The binder covers a mixed surface on an SMI1/KNR4 family protein from Providencia, where strands and loops present several acidic side chains among tyrosines, leucines and a few basic residues. It is a 69-residue minibinder that meets this surface with two helices.

Target sequence: MKISKLFHDSNLVIEYSLPGISEDVFKQCLPFDFLGKNELFNLYSSMNGGYFSKGAYFYRDIFYDIPHGYYNAMEIESFYFIPEKNLYSDALRSIPEVWQLRKNNLSAITDFYDCRIPFAGDAGDHDFCLNINSGKIEYFKLGLNKEEDECVIVAPSFRDFCTNIQSTRRK

Starting binder: NLEIQKARNIFFNFKRNAVFIIRSGESKLEKDGDDDDDLEEIIEDAKAELKKERKKHFLRLEELKRQQQ

Predicted structure:
């Protein structure tokens, strides 16, 4: 199976993806207009979720000045899937499941997730999110309490995020 | 299927525990503002154990689906 054209690194290995979804299934899951919607559908119409079995990395300094000592390198474990009536993954979590879980957390993050769609995660169960008002990609680091929650900018768009995911770490 | 659901619950319970270790380590590194190599190793070990357990989970799911056919 050919990896999505949005992923430019041909050495990325994605496993346990579900088949791409129709526009109707996508719109049923996300029944509103938002910046970045067409780019998100571009991916999910050909590749519905997936696990990066041989690593996936993103460096924030591609797009932003990152202060010395502030974290730059990010690892992506998986993309969440969009379910449909007879199609779900036993191996992955879904976008609606993660989104509802984050909105139901009373500690600190309810208002944040009103305007951010979580679509991918890392091993710490932190989320990569699409900001529906700006179309930018943000990373939400969930702390042990709300004072430790942190949001950082990652990429200017969903396309910029996907096209710059690398299969190997720098140096 | 009950066996698939049990397997899924076992894995996600393991993940929840690994996530707690990872987030606790991250919190200590941020609060202390230090370069504690032991904490970083604990975090990386938890991530590695989660990766191993996820592979076991995938293999178990494949076996269970095969048995249903």
């Amino acid at each position: 199976m050919k990896i999505s054209k949005l992923f430019h690194d041909s050495n990325l290995v994605i496993e346990y993806s579900l088949p791409g979804i129709s526009e109707d299934v996508f719109k049923q899951c996300l029944p509103f207009d938002f910046l970045g919607k067409n780019e998100l559908f571009n991916l999910y119409s050909s590749m519905n979720g997936g696990y990066f079995s041989k690593g996936a990395y993103f460096y924030r300094d591609i797009f932003y000045d990152i202060p010395h000592g502030y974290y730059n390198a990010m690892e992506i474990e998986s993309f969440y899937f969009i379910p449909e009536k007879n199609l779900y993954s036993d191996a992955l979590r879904s976008i609606p499941e993660v989104w509802q879980l984050r909105k139901n957390n009373l500690s600190a993050i309810t208002d944040f997730y009103d305007c951010r769609i979580p679509f991918a995660g890392d091993a710490g169960d932190h989320d990569f999110c699409l900001n529906i008002n700006s179309g930018k990609i943000e990373y939400f680091k969930l702390g042990l309490n709300k004072e430790e929650d942190e949001c950082v900018i990652v990429a200017p768009s969903f396309r910029d995020f996907c096209t710059n995911i690398q299969s190997t770490r720098r140096k | 299927n009950l066996e698939i659901q049990k397997a899924r619950n076992i894995f996600f319970n393991f993940k929840r525990n690994a996530v707690f270790i990872i987030r606790s380590g991250e919190s200590k590194l941020e609060k202390d503002g230090d370069d504690d190599d032991d904490l970083e190793e604990i975090i990386e070990d938890a991530k590695a154990e989660l990766k191993k357990e996820r592979k076991k989970h995938f293999l178990r799911l494949e076996e269970l689906k095969r048995q249903q056919q």

At the start, the binder's first helix runs from the target's Asp90, past the Ala123 to Asp125 loop, to Lys141 and Glu148. The second crosses the target's Glu77 and Tyr51 on its way back to Asp90. All structures and binding outcomes here are computed rather than measured. Each variant is built on the best design so far, called the parent sequence, and compared with it.

## Variant 1: positions 4 and 8

Per the model, binding moves downward after changing isoleucine 4 to threonine and arginine 8 to leucine. Both original residues rest against the target's Asp90. Leu8 still does, but the smaller Thr4 only grazes it, and the binder's Lys15 loses its salt bridge to the target's Asp125. Removing a positive charge beside an aspartate may contribute. Neither substitution is kept.

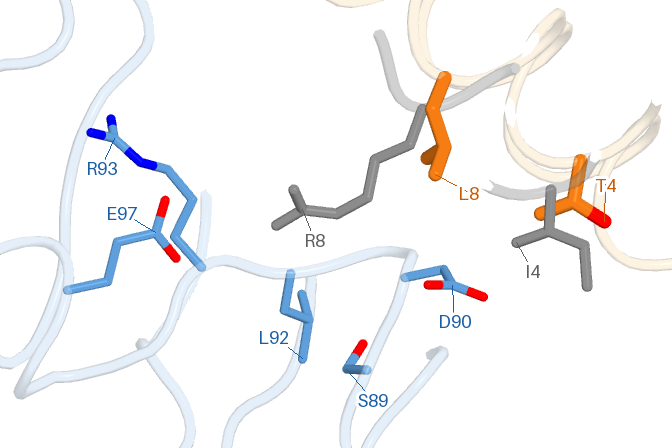
Arginine 8 to leucine and isoleucine 4 to threonine, with old side chains gray, new ones orange, and target residues including Asp90 and Arg93 blue. Only one of the repeated predictions is pictured each time, with dashes for its possible hydrogen bonds; only those that persist from model to model count as bonds in the text.

## Variant 2: positions 58 and 61

Changing phenylalanine 58 to aspartate and leucine 61 to glycine appears to impair predicted binding severely. In the parent sequence, these residues together cover the target's Tyr16, Tyr51, Asp90 and Ala91. The variant cannot be placed reliably. Plausibly, aspartate is unwelcome on a largely nonpolar patch beside another acid, while glycine removes packing and loosens the helix. The parent sequence stays.

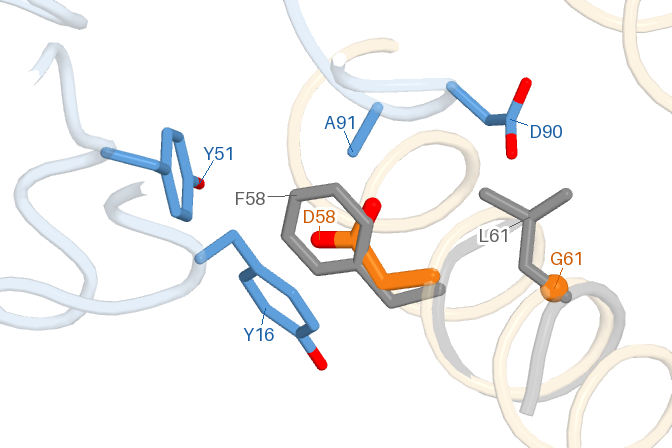
Phenylalanine 58 to aspartate and leucine 61 to glycine, laid onto the earlier pose beside target Tyr16, Tyr51, Asp90 and Ala91.

## Variant 3: positions 24 and 47

Take serine 24 to leucine and lysine 47 to tyrosine, and the binder is expected to bind less readily. Leu24 sits more fully against the target's Leu144, and Tyr47 extends lysine's contact with target Ala123 to Gly124. However, the binder's Ile22 loses both of those loop residues, so the added bulk may just trade one contact for another. The pair is dropped.

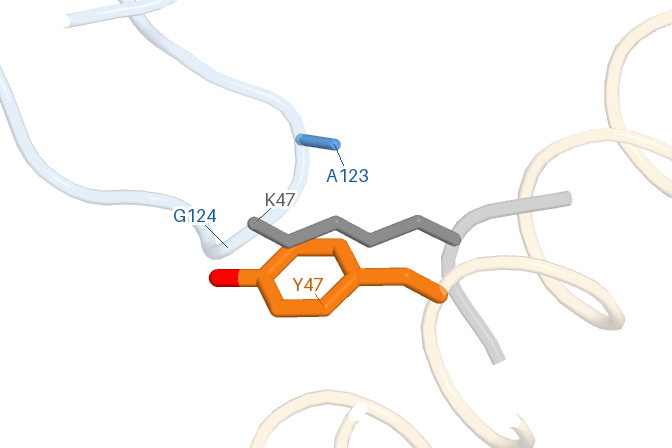
Lysine 47 to tyrosine beside the target's Ala123 and Gly124.

## Variant 4: positions 50 and 51

The computed binding call for leucine 50 to isoleucine with lysine 51 to isoleucine is a loss. Both positions only skim the target, before and after. Farther away, the binder's Arg23 loses its salt bridge to target Asp125 and swaps a backbone hydrogen bond from target Gly124 to Leu142. The cost may therefore be indirect, and the parent sequence stands.

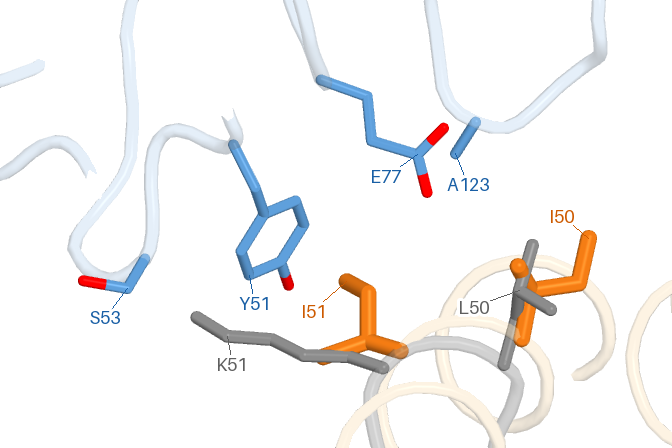
Leucine 50 and lysine 51 to isoleucine, near target Tyr51, Ser53, Glu77 and Ala123.

## Variant 5: positions 51 and 58

Basically, lysine 51 to arginine with phenylalanine 58 to leucine pushes modelled binding upward. Where lysine hardly reaches the target, Arg51 lies against its Gly55 and forms a salt bridge with its Glu75. Leu58 keeps the target's Tyr16 and Ala91 covered while exchanging Tyr51 for Asp90.

The pose also shifts, pairing the binder's Glu44 with target Arg169 and giving up some packing early in the first helix. Arginine's longer reach is an appealing explanation, though the two effects cannot be separated. This variant becomes the parent sequence.

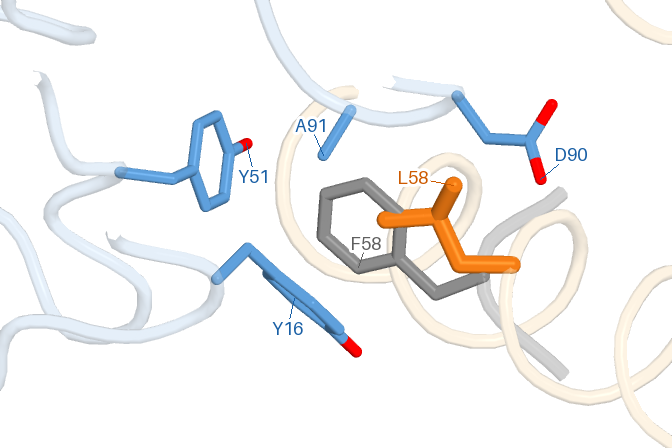
Phenylalanine 58 to leucine among target Tyr16, Tyr51, Asp90 and Ala91.

## Variant 6: positions 27 and 47

Serine 27 to valine with lysine 47 to glutamate, versus the parent sequence: predicted to be far weaker. Ser27 donates a hydrogen bond to the target's Glu148, and Lys47 lies against target Glu75 and Ala123. No dependable pose emerges for the variant, but valine lacks serine's hydroxyl, and glutamate would likely repel Glu75. Both are discarded.

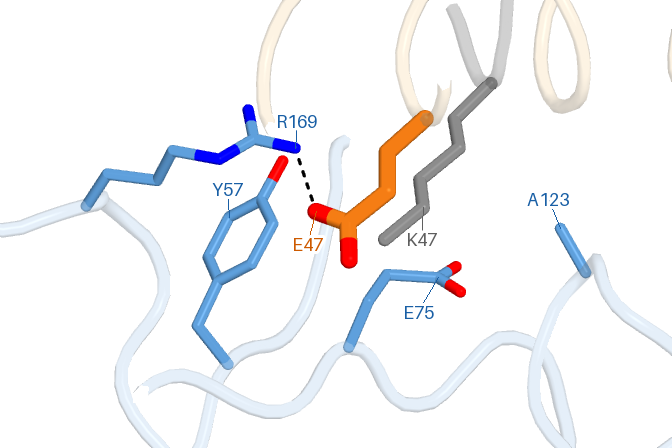
Lysine 47 to glutamate near target Tyr57, Glu75, Ala123 and Arg169.

## Variant 7: positions 22 and 44

According to the model, changing isoleucine 22 to aspartate and glutamate 44 to aspartate sends binding sharply downward. The binder's placement becomes uncertain, leaving only the old contacts as clues. Asp22 would put a charge where isoleucine meets the target's nonpolar Ala123, and the shorter Asp44 might struggle to reach target Arg169. The parent sequence is unchanged.

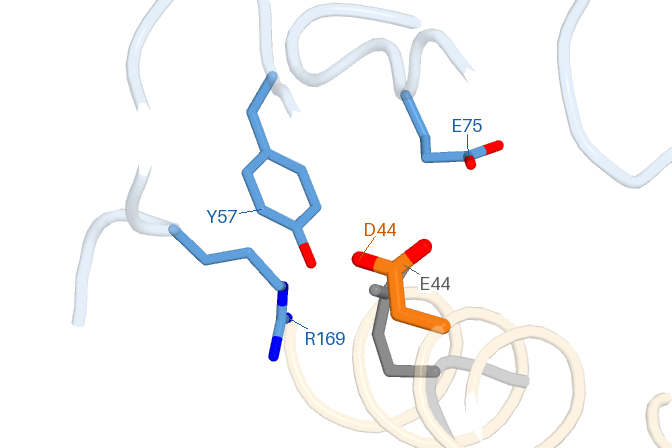
Glutamate 44 to aspartate, overlaid on the earlier pose near target Tyr57, Glu75 and Arg169.

## Variant 8: positions 19 and 27

Valine 19 to leucine with serine 27 to histidine appears to impair computed binding. Locally, little suffers: Leu19 still meets target Gly124, and His27 keeps the hydrogen bond to target Glu148 while adding contact with Leu144. Elsewhere, salt bridges rearrange and the binder's Ile22 and Arg23 lose contacts with the target's Ala123 to Asp125 loop. Larger side chains may unsettle that fit. Neither is retained.

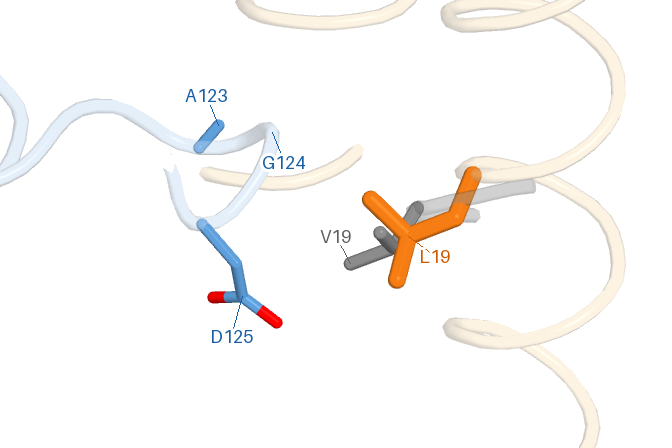
Valine 19 to leucine beside target Ala123, Gly124 and Asp125.

## Variant 9: positions 26 and 51

Switch glutamate 26 to glutamine and arginine 51 to tyrosine, and the binder is predicted to bind much less readily. There is no trustworthy pose to inspect. Glutamine could in principle preserve Glu26's hydrogen bond to target His126, whereas tyrosine cannot replace the salt bridge to target Glu75. That makes position 51 the likelier culprit, and the parent sequence stays.

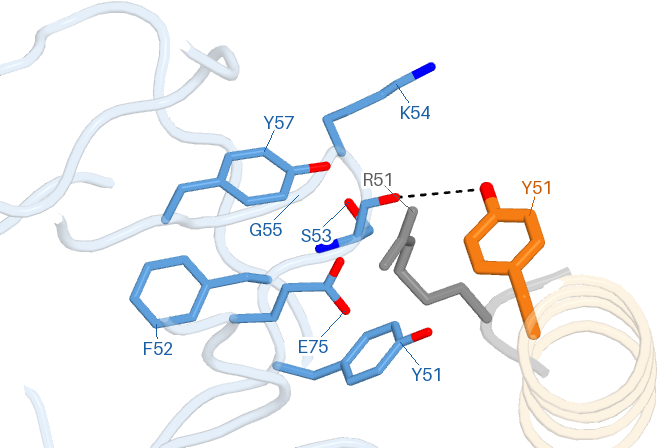
Arginine 51 to tyrosine near the target's Tyr51, Gly55 and Glu75.

## Variant 10: positions 8 and 54

For arginine 8 to leucine with arginine 54 to leucine, the model's binding call is a loss. In this parent sequence, Arg8 hydrogen-bonds to target Tyr88 and pairs with Asp90, while Leu8 makes no lasting contact. Leu54 still leans on target Tyr51 but loses arginine's hydrogen bond to it and the salt bridge to target Glu77. Nonpolar bulk seems a poor replacement for these polar links, and both arginines stay.

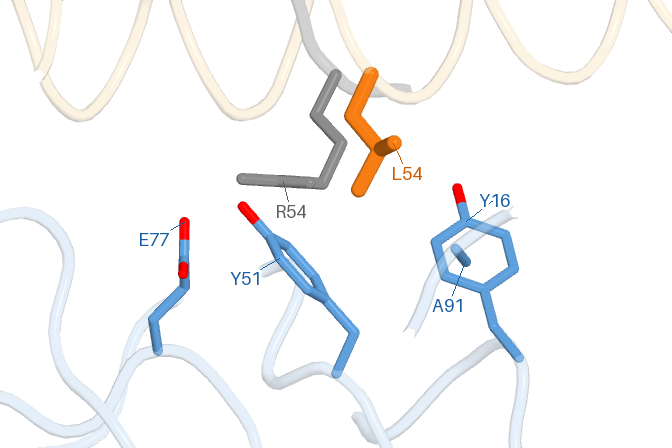
Arginine 54 to leucine among target Tyr16, Tyr51, Glu77 and Ala91.

## Variant 11: positions 51 and 65

In short, arginine 51 to serine with lysine 65 to arginine pushes predicted binding steeply downward. The model settles on no convincing arrangement. Arg65 retains the charge that pairs Lys65 with target Asp90, but serine is short and neutral, so losing the link to target Glu75 is the more plausible cause. The pair is set aside.

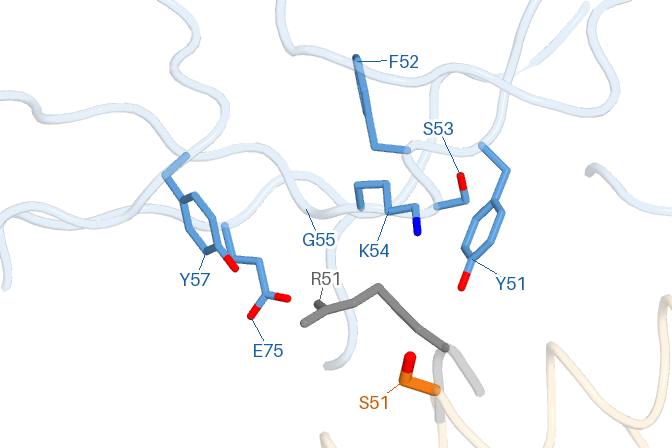
Arginine 51 to serine near the target's Tyr51, Gly55 and Glu75.

## Variant 12: positions 12 and 61

Against the parent sequence, phenylalanine 12 to alanine with leucine 61 to isoleucine is modelled as stronger. The local contacts do not explain why: position 12 has no consistent partner either way, and Ile61 touches target Asp90 more lightly than leucine does. A subtle reseating may help, since the binder's Val19 gains contact with target Asp125 and its Ile22 with target Gly124. Both substitutions are carried forward.

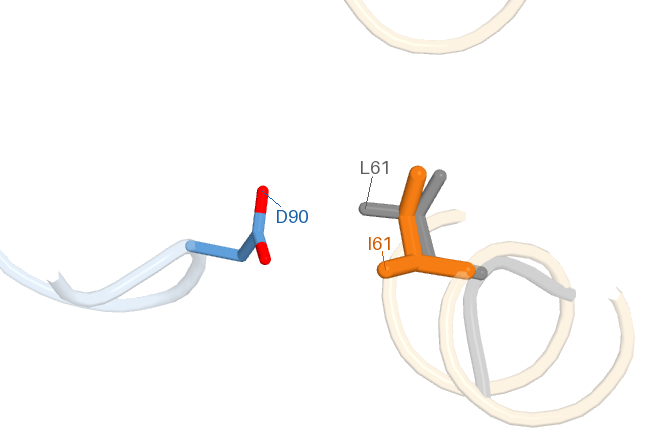
Leucine 61 to isoleucine beside the target's Asp90.

## Variant 13: positions 19 and 29

Per the model, valine 19 to arginine with leucine 29 to tryptophan moves binding downward. Arg19 adds a salt bridge to valine's contact with target Asp125, but also brings its charge close to target Arg93. Position 29 has no stable contact before or after. Repulsion, along with the binder's Ile22 leaving target Gly124, may outweigh the new pairing. The parent sequence holds.

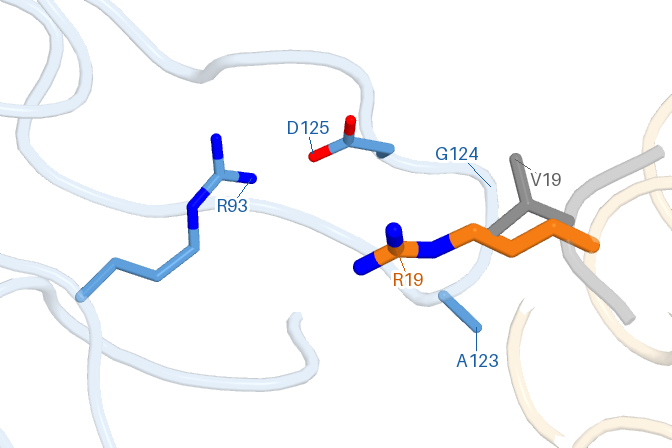
Valine 19 to arginine near target Arg93, Gly124 and Asp125.

## Variant 14: positions 26 and 51

Glutamate 26 to histidine with arginine 51 to alanine appears to weaken predicted binding. Glu26 hydrogen-bonds to the target's His126 and rests on its Lys141, whereas His26 only brushes them. Ala51 gives up arginine's contacts with target Gly55 and Glu75. The binder's Lys47 picks up a salt bridge to Glu75, apparently without making up the difference. Neither substitution is kept.

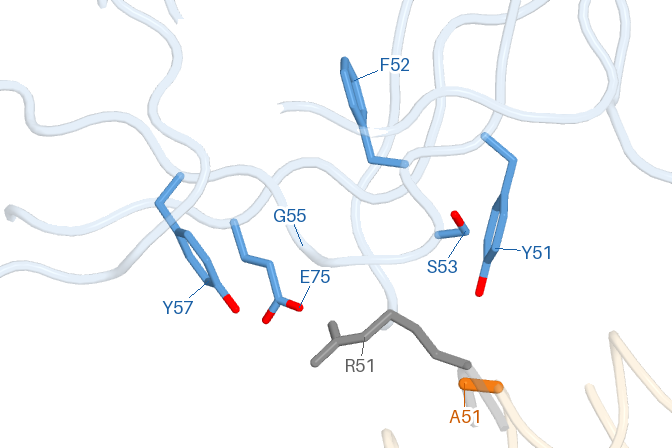
Arginine 51 to alanine near the target's Tyr51, Gly55 and Glu75.

## Variant 15: positions 30 and 55

Change glutamate 30 to arginine and lysine 55 to glutamate, and the binder is expected to bind about as before. Position 30 switches salt-bridge partners on the target, from Lys141 to the previously like-charged Glu150, and also engages Glu148. Position 55 loses its bridge to target Glu15. Gains and losses may cancel, and the parent sequence remains.

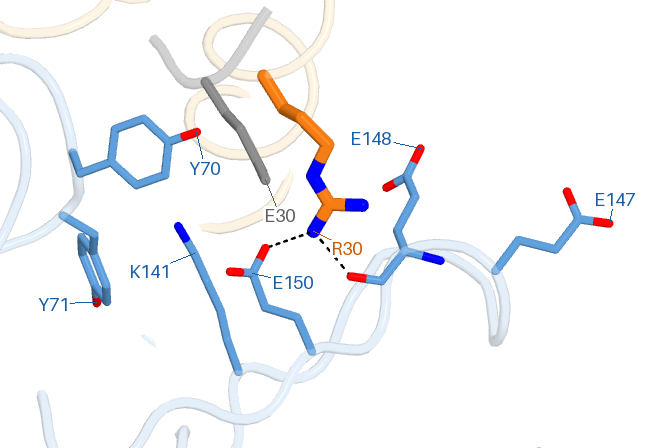
Glutamate 30 to arginine among target Lys141, Glu148 and Glu150.

## Variant 16: positions 23 and 44

The predicted binding call for arginine 23 to phenylalanine with glutamate 44 to methionine is essentially no change. Phe23 gives up arginine's polar bonds to target Gly124 and Asp125, but keeps His126 and adds Leu142 and Leu144. Met44 leaves target Arg169 for the target's Tyr57, Ala73, Met74 and Glu75. New packing seems to offset what is lost, but the parent sequence is not replaced.

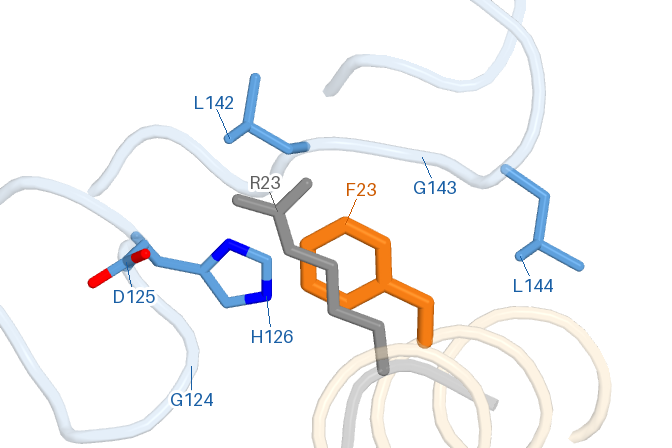
Arginine 23 to phenylalanine near target Asp125, His126, Leu142 and Leu144.

## Variant 17: positions 49 and 57

Put simply, glutamate 49 to aspartate with histidine 57 to tyrosine pushes computed binding upward. Position 49 has no regular target contact in either form. Neither does His57, but the binder's new Tyr57 lies against target Asp90 and hydrogen-bonds to it. Its longer, hydroxyl-tipped side chain is a plausible contributor, though not tested alone, and the binder's Lys47 also gains a salt bridge to target Glu75. Both substitutions are kept.

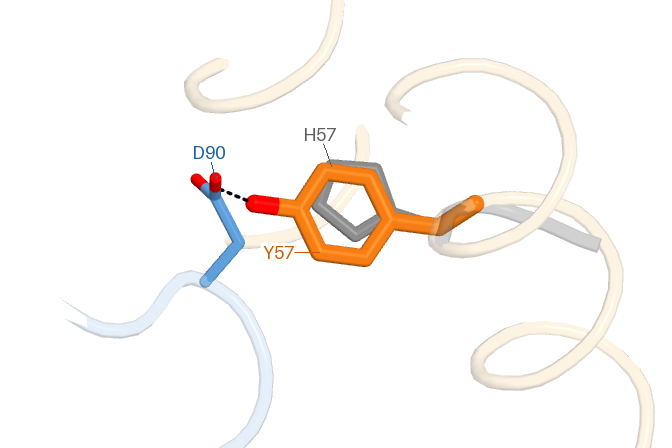
Histidine 57 to tyrosine beside the target's Asp90.

## What the predictions favor

Variant 17 is the best design overall, with a confidently modelled interface and far better predicted binding than the start. It carries Ala12, Asp49, Arg51, Tyr57, Leu58 and Ile61.

Final binder: NLEIQKARNIFANFKRNAVFIIRSGESKLEKDGDDDDDLEEIIEDAKADLRKERKKYLLRIEELKRQQQ

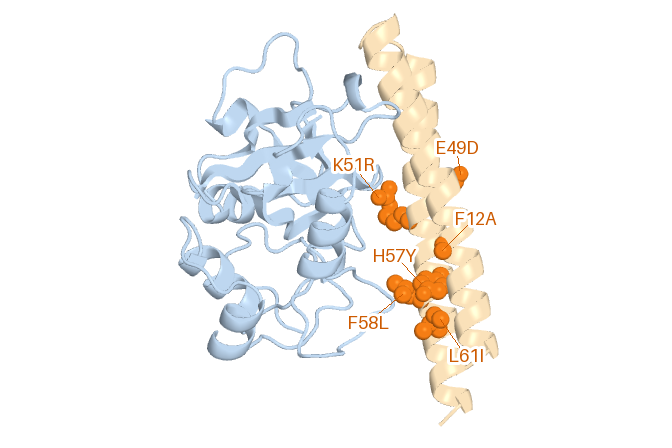
The final complex, with the target pale blue, the binder pale orange and side chains that differ from the start as orange spheres.

Because substitutions come in pairs, preferences at single positions are inferences. The predictions favor long, positive binder side chains facing the target's acids: Lys47 and Arg51 at Glu75, Arg54 at Glu77, and Arg8 and Lys65 at Asp90. Every variant that removes Arg51 fares worse. Around the target's Tyr16, Asp90 and Ala91, they favor nonpolar residues at binder positions 58 and 61, with a hydrogen-bonding tyrosine at 57.

On the first helix, the model prefers modest hydrophobic residues, Val19 and Ile22, against the target's Ala123 to Asp125 loop, while binder Glu26 and Ser27 hydrogen-bond to target His126 and Glu148. Binder positions 23, 30 and 44 can accept different chemistry when it finds new partners.

The changes to avoid, by these predictions, are acids at binder positions 22, 47 and 58, glycine at 61, extra bulk at 19, and neutral replacements for the arginines at 8, 51 and 54.